# Antibody Fv against a Bacteroidota ester cyclase

The target is an ester cyclase from Bacteroidota; the sequence used may be only one domain of it. The binder is an antibody Fv, a paired heavy-chain and light-chain variable domain. Structures and binding outcomes alike were computed, with every verdict resting on a predicted interface, and nothing here was measured. Residues are numbered sequentially along each chain, not by an antibody scheme.

Target sequence: MIQFITGFHRAFSNISVQIHEVIGEANKVSLRKTITATHTGAFMGKAPTGKKVEMNVIEIDVLKDGRITDHWSRNDFMQVVQTL

Starting binder, heavy-chain then light-chain: VH: EVQLVQSGAEVKKPGESLKISCQAFGYTFTDYAIEWIRQMPGQGLEWIGLISSKYSIINYNENFKGQATLSADKSSSTAYLQWSSLKASDTAMYFCARAYMEYYLRSTLDYWGQGTMVTVSS VL: DVVMTQTPLSLPVTPGEPASISCTSGQSISESNPLYSLHWYLQKPGQSPKLLIYKISNRFSGVPDRFSGSGSGTDFTLKISRVEAEDVGVYFCSQASIVLVTFGQGTKLEIK

Predicted starting complex, target first:
């Protein structure tokens, strides 16, 4: 989601989210999105590279009373790390 | 009072680029998205895309990817629409509008700018 | 792609009489649906569009109570109980989501 991870924000800046698809039924929503960012901080023992990265995410959110109460996701972050 | 003020009308030649500004007043700029809509002469409304500083989201109408670029400057409460390589068919009134977003997913365009007329001719 | 279809496209009305505009969406919409919302806008001659009705039936601030919205599923209606001269313009229905906003073709309301 927009506040996806705390460690991610420390190592990556200029975060931008593009939402490609939304599918929903009842109180469940599925999203396909792309997160772009710049590697500006230390991450997993690597010094900042300044590289722009692109992470693809599929998630399911459960909504109740205007809030997300459950969240599941899969992403290609490990492939992104290999490019640093 | 909520107000969106757009930059003035422009006359362009085919192949030129465009940058329109939309300055927000009367509310906290980062709490709302800005959406862009155009209206060709005598025609209906066509959505270009949105930019949300609150959620770090930029989305485009698929028809305008590669042509339209949205950006924002939080310090001046200003959103920008850039359009590359204009064609005569891009002649239109361009609007920005403030969007209230529910669940970060659906939006309501509650206040609109005055529009920026862009004429593209040889 | 979500197609919004409005009828009629032209609506001449005698002042004081009611008017009704229909909008059919390509997607099912409800007030509780988190993905899509349905709105109505009025563009008076020479002006920007202005919000009239949001989320099917809610009047925006300053909109007279002679305007009402209703509907469910894919079929929605904007009603004006007594048309006034100031109501002339083009009425647009719209579906809106984070990925796509589409508008109906517009209904031009005129005084005959």
């Amino acid at each position: 989601m927009i506040q996806f991870i705390t460690g991610f924000h420390r190592a990556f800046s200029n975060i931008s989210v593009q939402i490609h698809e939304v599918i929903g039924e009842a109180n469940k929503v599925s999203l396909r999105k792309t997160i772009t960012a710049t590697h500006t901080g230390a991450f997993m023992g690597k010094a900042p590279t300044g590289k722009k990265v692109e992470m693809n995410v599929i998630e399911i959110d459960v909504l109740k009373d205007g809030r997300i109460t459950d969240h599941w996701s899969r992403n290609d972050f490990m492939q992104v790390v290999q490019t640093l | 009072e909520v107000q969106l003020v757009q930059s003035g009308a422009e006359v362009k030649k085919p192949g030129e680029s465009l940058k329109i500004s939309c300055q927000a007043f009367g509310y906290t700029f980062t709490d709302y998205a800005i959406e862009w809509i155009r209206q060709m002469p005598g025609q209906g409304l066509e959505w270009i895309g949105l930019i949300s500083s609150k959620y770090s989201i930029i989305n485009y109408n698929e028809n305008f990817k590669g042509q339209a670029t949205l950006s924002a400057d939080k310090s001046s409460s200003t959103a920008y629409l850039q359009w590359s390589s204009l064609k005569a068919s891009d002649t239109a009134m361009y609007f920005c509008a403030r969007a209230y977003m529910e669940y970060y997913l659906r939006s309501t365009l509650d206040y609109w700018g005055q529009g920026t007329m862009v004429t593209v001719s040889s | 792609d979500v197609v919004m279809t409005q009828t009629p496209l032209s609506l001449p009305v005698t002042p004081g009489e009611p008017a009704s505009i229909s909008c059919t969406s390509g997607q099912s919409i409800s007030e509780s649906n988190p993905l899509y919302s349905l709105h109505w806008y009025l563009q008076k001659p020479g002006q920007s569009p202005k919000l009239l009705i949001y989320k099917i039936s809610n009047r925006f601030s300053g909109v007279p109570d002679r305007f009402s919205g209703s509907g469910s599923g894919t079929d929605f209606t904007l009603k004006i109980s007594r048309v006034e001269a100031e109501d002339v313009g083009v009425y647009f229905c719209s579906q809106a989501s984070i990925v796509l906003v589409t508008f109906g073709q517009g209904t031009k309301l005129e005084i005959k």

## The site

The starting design sat on the target's β-sheet. Heavy-chain CDR-H2 ran along the target strand at Val17 and Ile19, where the backbones of Ser56 and Ile58 both hydrogen-bonded to the backbone of Val17. CDR-H3 reached the neighbouring strands around Leu31, Asp61, Leu63 and Ile68. Light-chain CDR-L1 and CDR-L3 covered the stretch from Ile19 to Gly24, along with Val29. Most of this surface is greasy, with a few polar and charged residues among it.

## CDR-H2 over Val17 and Ile19

Round 1 tested heavy-chain Ile57Glu/light-chain Val99Gly. Incorporating the pair was predicted to reduce affinity sharply, so the working design stayed as it was. Heavy-chain Ile57 had packed against target Val17 and Ile19, and light-chain Val99 had covered Ile19, His20, Glu21 and Val22. The model could not place the mutant reliably. Glutamate puts a charge where a greasy side chain had been, and glycine leaves no side chain at all, so either change could plausibly have done harm; the round does not separate them.

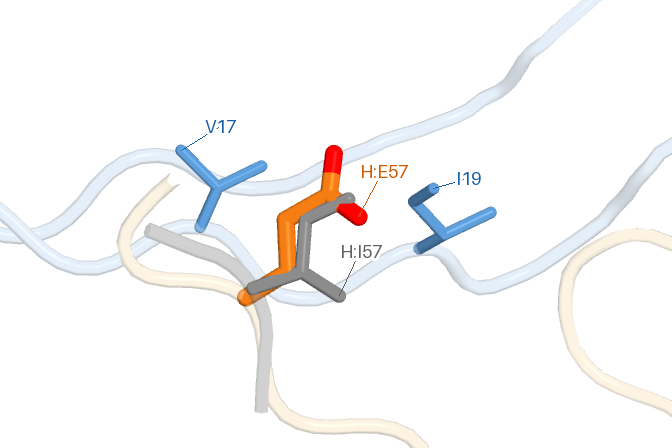
Heavy-chain Ile57Glu near target Val17 and Ile19, with the old side chain in gray, the new one in orange and the target residues in blue. Each close-up shows one of several predicted models, with close polar atoms joined by dashes; the discussion ignores those that don't recur across predictions.

Round 2 changed the same heavy-chain position alone, with Ile57Pro. Model output for this mutation: severely impaired binding to the target. The working design was kept. Again there was no dependable placement to compare with the old packing on Val17 and Ile19. Proline's side chain is smaller than isoleucine's, which may have left the two target residues less well covered.

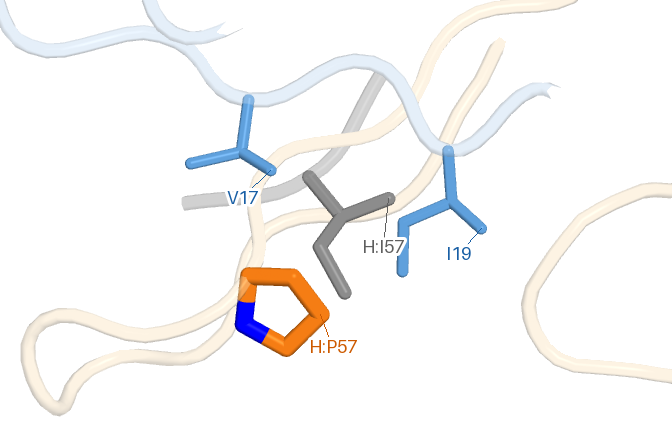
Heavy-chain Ile57Pro near target Val17 and Ile19.

Round 3 combined heavy-chain Ile57Trp/Leu105Trp. Relative to the working design, the pair made the predicted interaction with the target much weaker, and neither mutation was carried forward. Ile57 had its contacts with Val17 and Ile19, while Leu105, in CDR-H3, had packed on target Val29. Tryptophan is greasy but far bulkier than either original residue, so crowding is a likely cause, though the model gave no trustworthy interface to show it and the two positions were not tested apart.

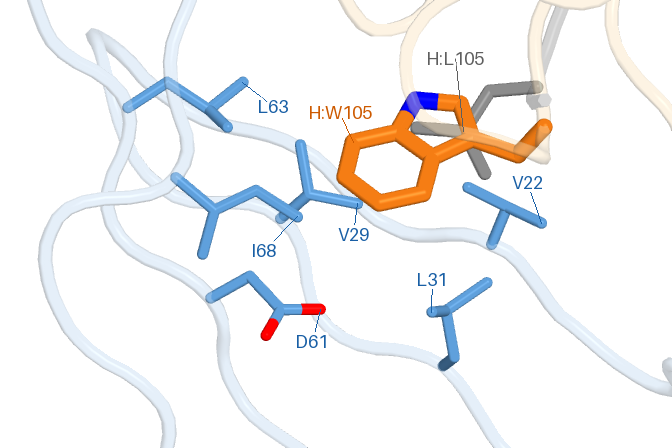
Heavy-chain Leu105Trp near target Val22, Val29, Leu31, Asp61, Leu63 and Ile68.

## CDR-L1 beside Val29 and Leu63

Round 4 was light-chain Pro34Gly. What this mutation did to predicted binding was weaken it greatly, and the working design did not change. Pro34 had packed on target Val29 and Leu63. Glycine has no side chain with which to replace that contact, which may explain the loss, although the mutant itself had no reliably modelled interface.

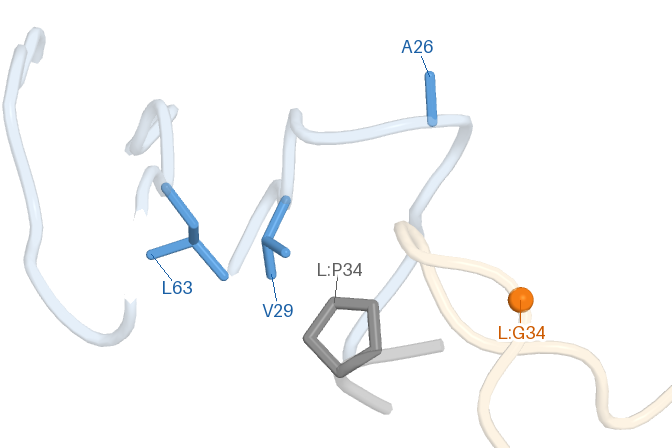
Light-chain Pro34Gly, laid onto the earlier design's pose, near target Ala26, Val29 and Leu63.

Round 5 paired light-chain Pro34Gly/Leu35Phe. Incorporating both was predicted to reduce affinity by a wide margin, and the working design stood. Leu35 had packed on target Val22, Ile23, Gly24 and Val29. Since Pro34Gly alone had already been predicted to be very damaging, this result says little about phenylalanine at position 35, and the uncertain placement offered no further clue.

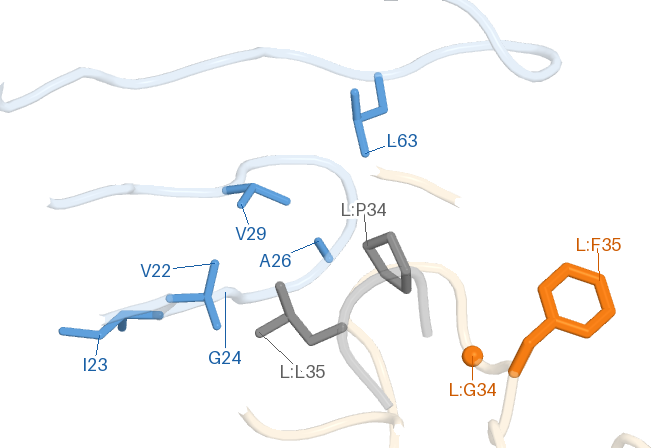
Light-chain Leu35Phe/Pro34Gly, laid onto the earlier design's pose, near target Val22, Ile23, Gly24, Ala26, Val29 and Leu63.

## Tyrosines of CDR-H2 and CDR-H3

Round 6 was heavy-chain Tyr55Pro. Model output for it: impaired binding to the target, by a clear but not extreme margin. The mutation was dropped. Tyr55 had only grazed target Val17, so the loss of its side chain does not obviously account for the result, and the mutant's placement was too uncertain to supply a reason.

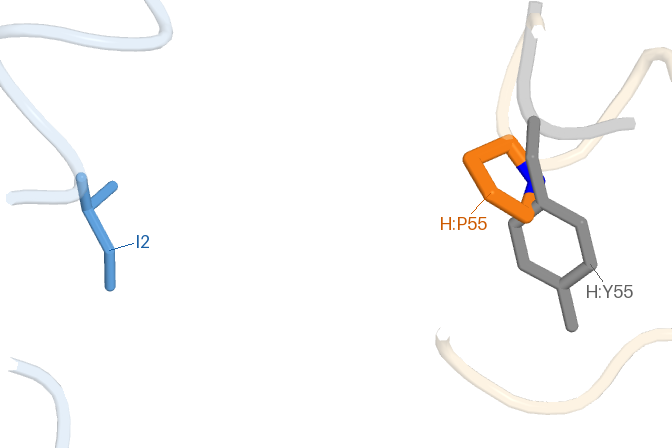
Heavy-chain Tyr55Pro near target Ile2.

Round 7 was heavy-chain Tyr104Pro. Relative to the working design, it made the predicted interaction with the target far weaker, and it was not kept. Tyr104 had packed on target Leu31 and Ile68 while hydrogen-bonding to Asp61. Proline has neither the aromatic ring nor the hydroxyl, so both kinds of contact were probably lost, though no dependable mutant interface was available to confirm it.

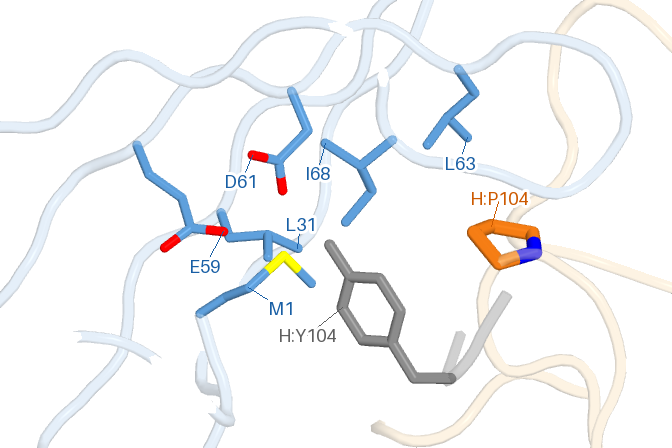
Heavy-chain Tyr104Pro, laid onto the earlier design's pose, near target Met1, Leu31, Glu59, Asp61, Leu63 and Ile68.

## CDR-L3 at Ile19 and Val22

Round 8 was light-chain Ile98Ser. What it did to predicted binding was strengthen it, and the mutation was carried forward into the working design. Ile98 had packed on target Ile19; Ser98 made only a marginal contact with Val22. Some other contacts also went: Leu105 and Pro34 each left Val29, and Leu35 left Gly24. In exchange, heavy-chain Tyr103 hydrogen-bonded to target Lys33 and Glu59 and packed on Glu59. Those new polar contacts may explain the gain, since serine itself added little.

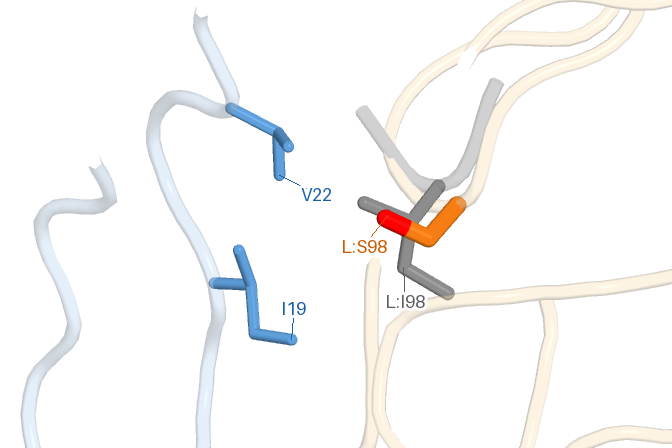
Light-chain Ile98Ser near target Ile19 and Val22.

## CDR-H2 along the strand

Round 9 was heavy-chain Asn59Ser. Incorporating it was predicted to reduce affinity, and the working design was retained. Asn59 had packed on target Ile19, and its side chain had hydrogen-bonded to that residue's backbone. Ser59 kept only a slight touch. Serine is polar too, but shorter, and may not have reached far enough. Light-chain Tyr36 also lost its hydrogen bond to the backbone of Val22, and heavy-chain Tyr104 its packing on Val22.

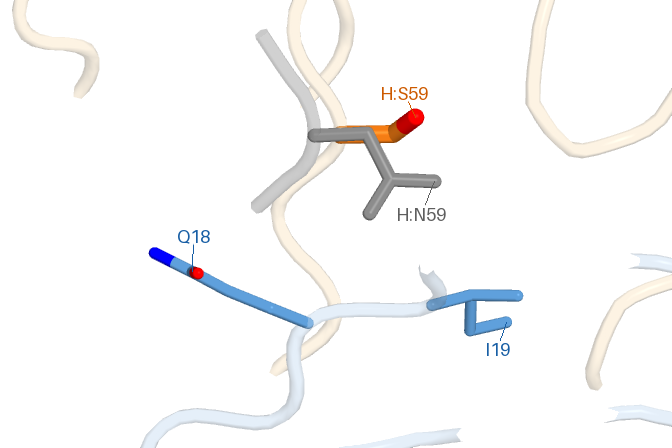
Heavy-chain Asn59Ser near target Gln18 and Ile19.

Round 10 combined heavy-chain Tyr55His/Ile58Val. Model output for the pair: essentially unaltered binding to the target. Neither mutation was adopted. His55 grazed target Val17 just as Tyr55 had, and Val58 kept the backbone-to-backbone hydrogen bond with Val17. Tyr103 gained packing on Ile19, with no clear predicted benefit. Preserved contacts at both mutated positions fit the flat result.

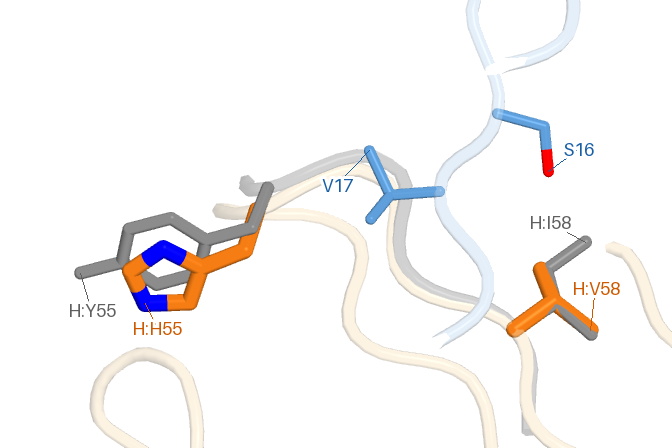
Heavy-chain Ile58Val/Tyr55His near target Ser16 and Val17.

Round 11 took heavy-chain Ile58Val by itself. Relative to the working design, it made the predicted interaction with the target neither noticeably stronger nor weaker, and isoleucine stayed. The hydrogen bond between the backbones of residue 58 and target Val17 was there before and after. Valine is only slightly smaller than isoleucine, and the listed contact does not depend on the side chain, which probably explains why the swap was tolerated.

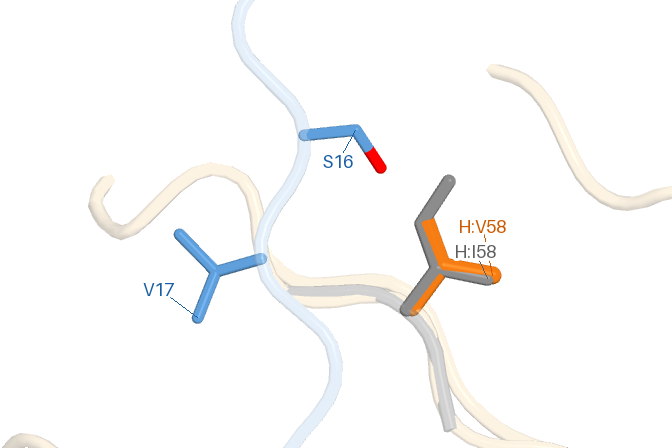
Heavy-chain Ile58Val near target Ser16 and Val17.

Round 12 joined heavy-chain Asn59Leu/light-chain Val99Met. What the pair did to predicted binding was weaken it, and the working design was unchanged. Leu59 barely met target Ile19 and lost Asn59's hydrogen bond to its backbone. Met99 kept Val99's packing on Ile19 and added His20 and Val22. Elsewhere, the Ile58 backbone bond to Val17 and the Tyr36 bond to Val22 disappeared. The extra greasy contact apparently did not make up for the lost hydrogen bonds, but the pair alone cannot assign the blame.

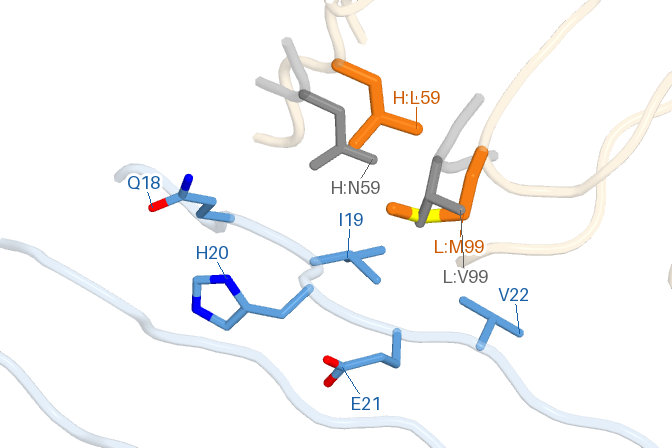
Light-chain Val99Met and heavy-chain Asn59Leu near target Gln18, Ile19, His20, Glu21 and Val22.

## CDR-H2 towards His9, with partner positions

Round 13 combined heavy-chain Ser56Ile/light-chain Ser98Lys. Incorporating the two was predicted to reduce affinity drastically, so both were discarded. Ile56 kept the backbone hydrogen bond to target Val17 and added packing on Ser16. Lys98, like Ser98, only brushed Val22, while Tyr36 lost its bond to the Val22 backbone. Placing lysine's charge near a greasy residue may have contributed, but these contacts do not fully explain so large a drop.

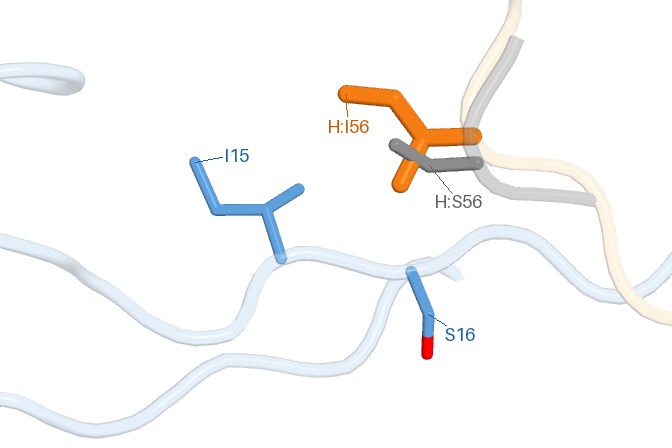
Heavy-chain Ser56Ile near target Ile15 and Ser16.

Round 14 combined heavy-chain Ser56Phe/Glu102Tyr. Model output for the pair: improved binding to the target. Both mutations joined the working design. Phe56 kept the backbone hydrogen bond to target Val17 and packed on His9 and Ile15, which serine had not. Glu102 had made no steady contact; Tyr102 packed on Arg67 and Ile68, and its side chain hydrogen-bonded to the backbone of Ile68. Leu105 also gained packing on Leu63. Two new aromatic contacts plausibly drove the gain, but their shares are unknown.

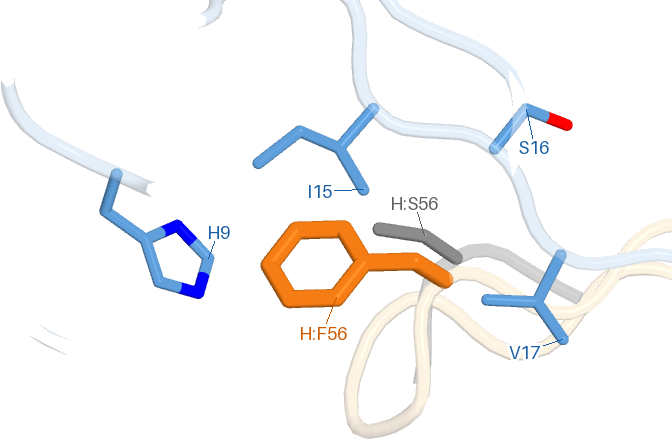
Heavy-chain Ser56Phe near target His9, Ile15, Ser16 and Val17.

Round 15 returned to heavy-chain Asn59Leu, now alone. Relative to the working design, it made the predicted interaction with the target weaker, and asparagine stayed. Leu59 still packed on target Ile19 but could not replace the side-chain hydrogen bond to its backbone. That missing polar contact is a likely reason. Light-chain Tyr36 again lost its bond to Val22, while Ser98 gained packing there.

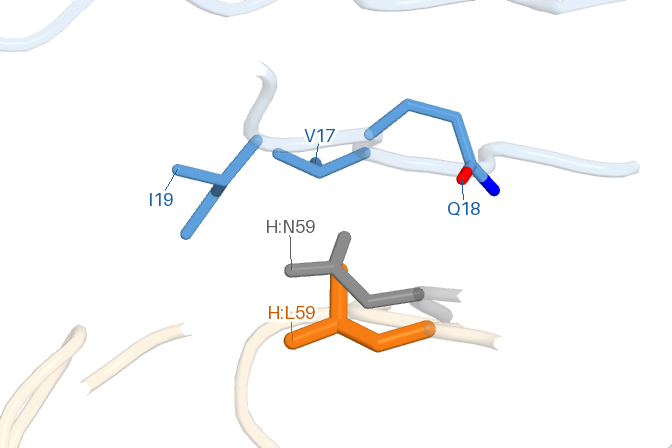
Heavy-chain Asn59Leu near target Val17, Gln18 and Ile19.

## The final design

The best design overall was the one reached in round 14, carrying light-chain Ile98Ser and heavy-chain Ser56Phe/Glu102Tyr. It was predicted to bind far better than the start, with a confidently modelled interface.

Final binder, heavy-chain then light-chain: VH: EVQLVQSGAEVKKPGESLKISCQAFGYTFTDYAIEWIRQMPGQGLEWIGLISSKYFIINYNENFKGQATLSADKSSSTAYLQWSSLKASDTAMYFCARAYMYYYLRSTLDYWGQGTMVTVSS VL: DVVMTQTPLSLPVTPGEPASISCTSGQSISESNPLYSLHWYLQKPGQSPKLLIYKISNRFSGVPDRFSGSGSGTDFTLKISRVEAEDVGVYFCSQASSVLVTFGQGTKLEIK

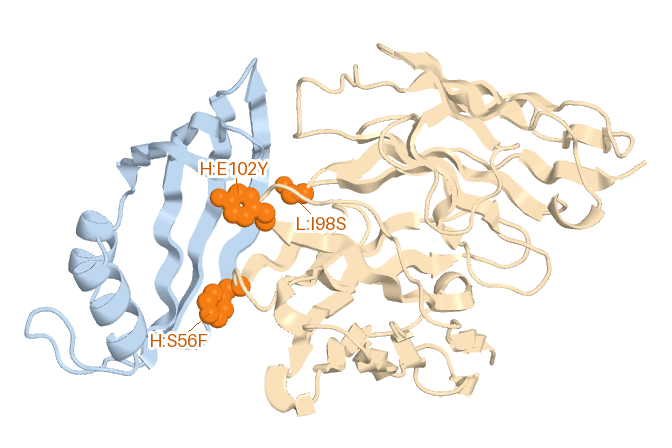
The whole final complex, with the target in pale blue, the binder in pale orange and the side chains that differ from the start as orange spheres.

## What this target wants from a binder

The predictions favored a CDR-H2 that pairs with the target strand at Val17 and fills in around it. Heavy-chain position 57 appeared to want a mid-sized greasy residue: isoleucine held, proline failed alone, and glutamate and tryptophan failed in pairs. Position 58 accepted isoleucine or valine. Position 59 favored asparagine, whose side chain bonds to the Ile19 backbone; serine and leucine both lost that bond and fared worse. At position 56, phenylalanine did well alongside Tyr102, whereas isoleucine was tested only beside an unfavorable or at least unproven lysine.

In CDR-H3, aromatic residues with a hydroxyl suited the mixed surface. Tyr102 covered Arg67 and Ile68, Tyr103 met Lys33 and Glu59, and Tyr104 combined greasy packing with a bond to Asp61; replacing Tyr104 with proline was very costly.

On the light chain, serine was favored over isoleucine at position 98, and lysine there remains suspect but unproven. Pro34 mattered in the starting design, though it has no listed contact in the final one. Leu35 and Val99 supply greasy cover, but their replacements were never tested alone.

The predictions advise against proline at the heavy-chain positions where it was tried, 55, 57 and 104, and against giving up the Asn59 hydrogen bond for grease alone. They also suggest caution with charge or excess bulk over Val17 and Ile19.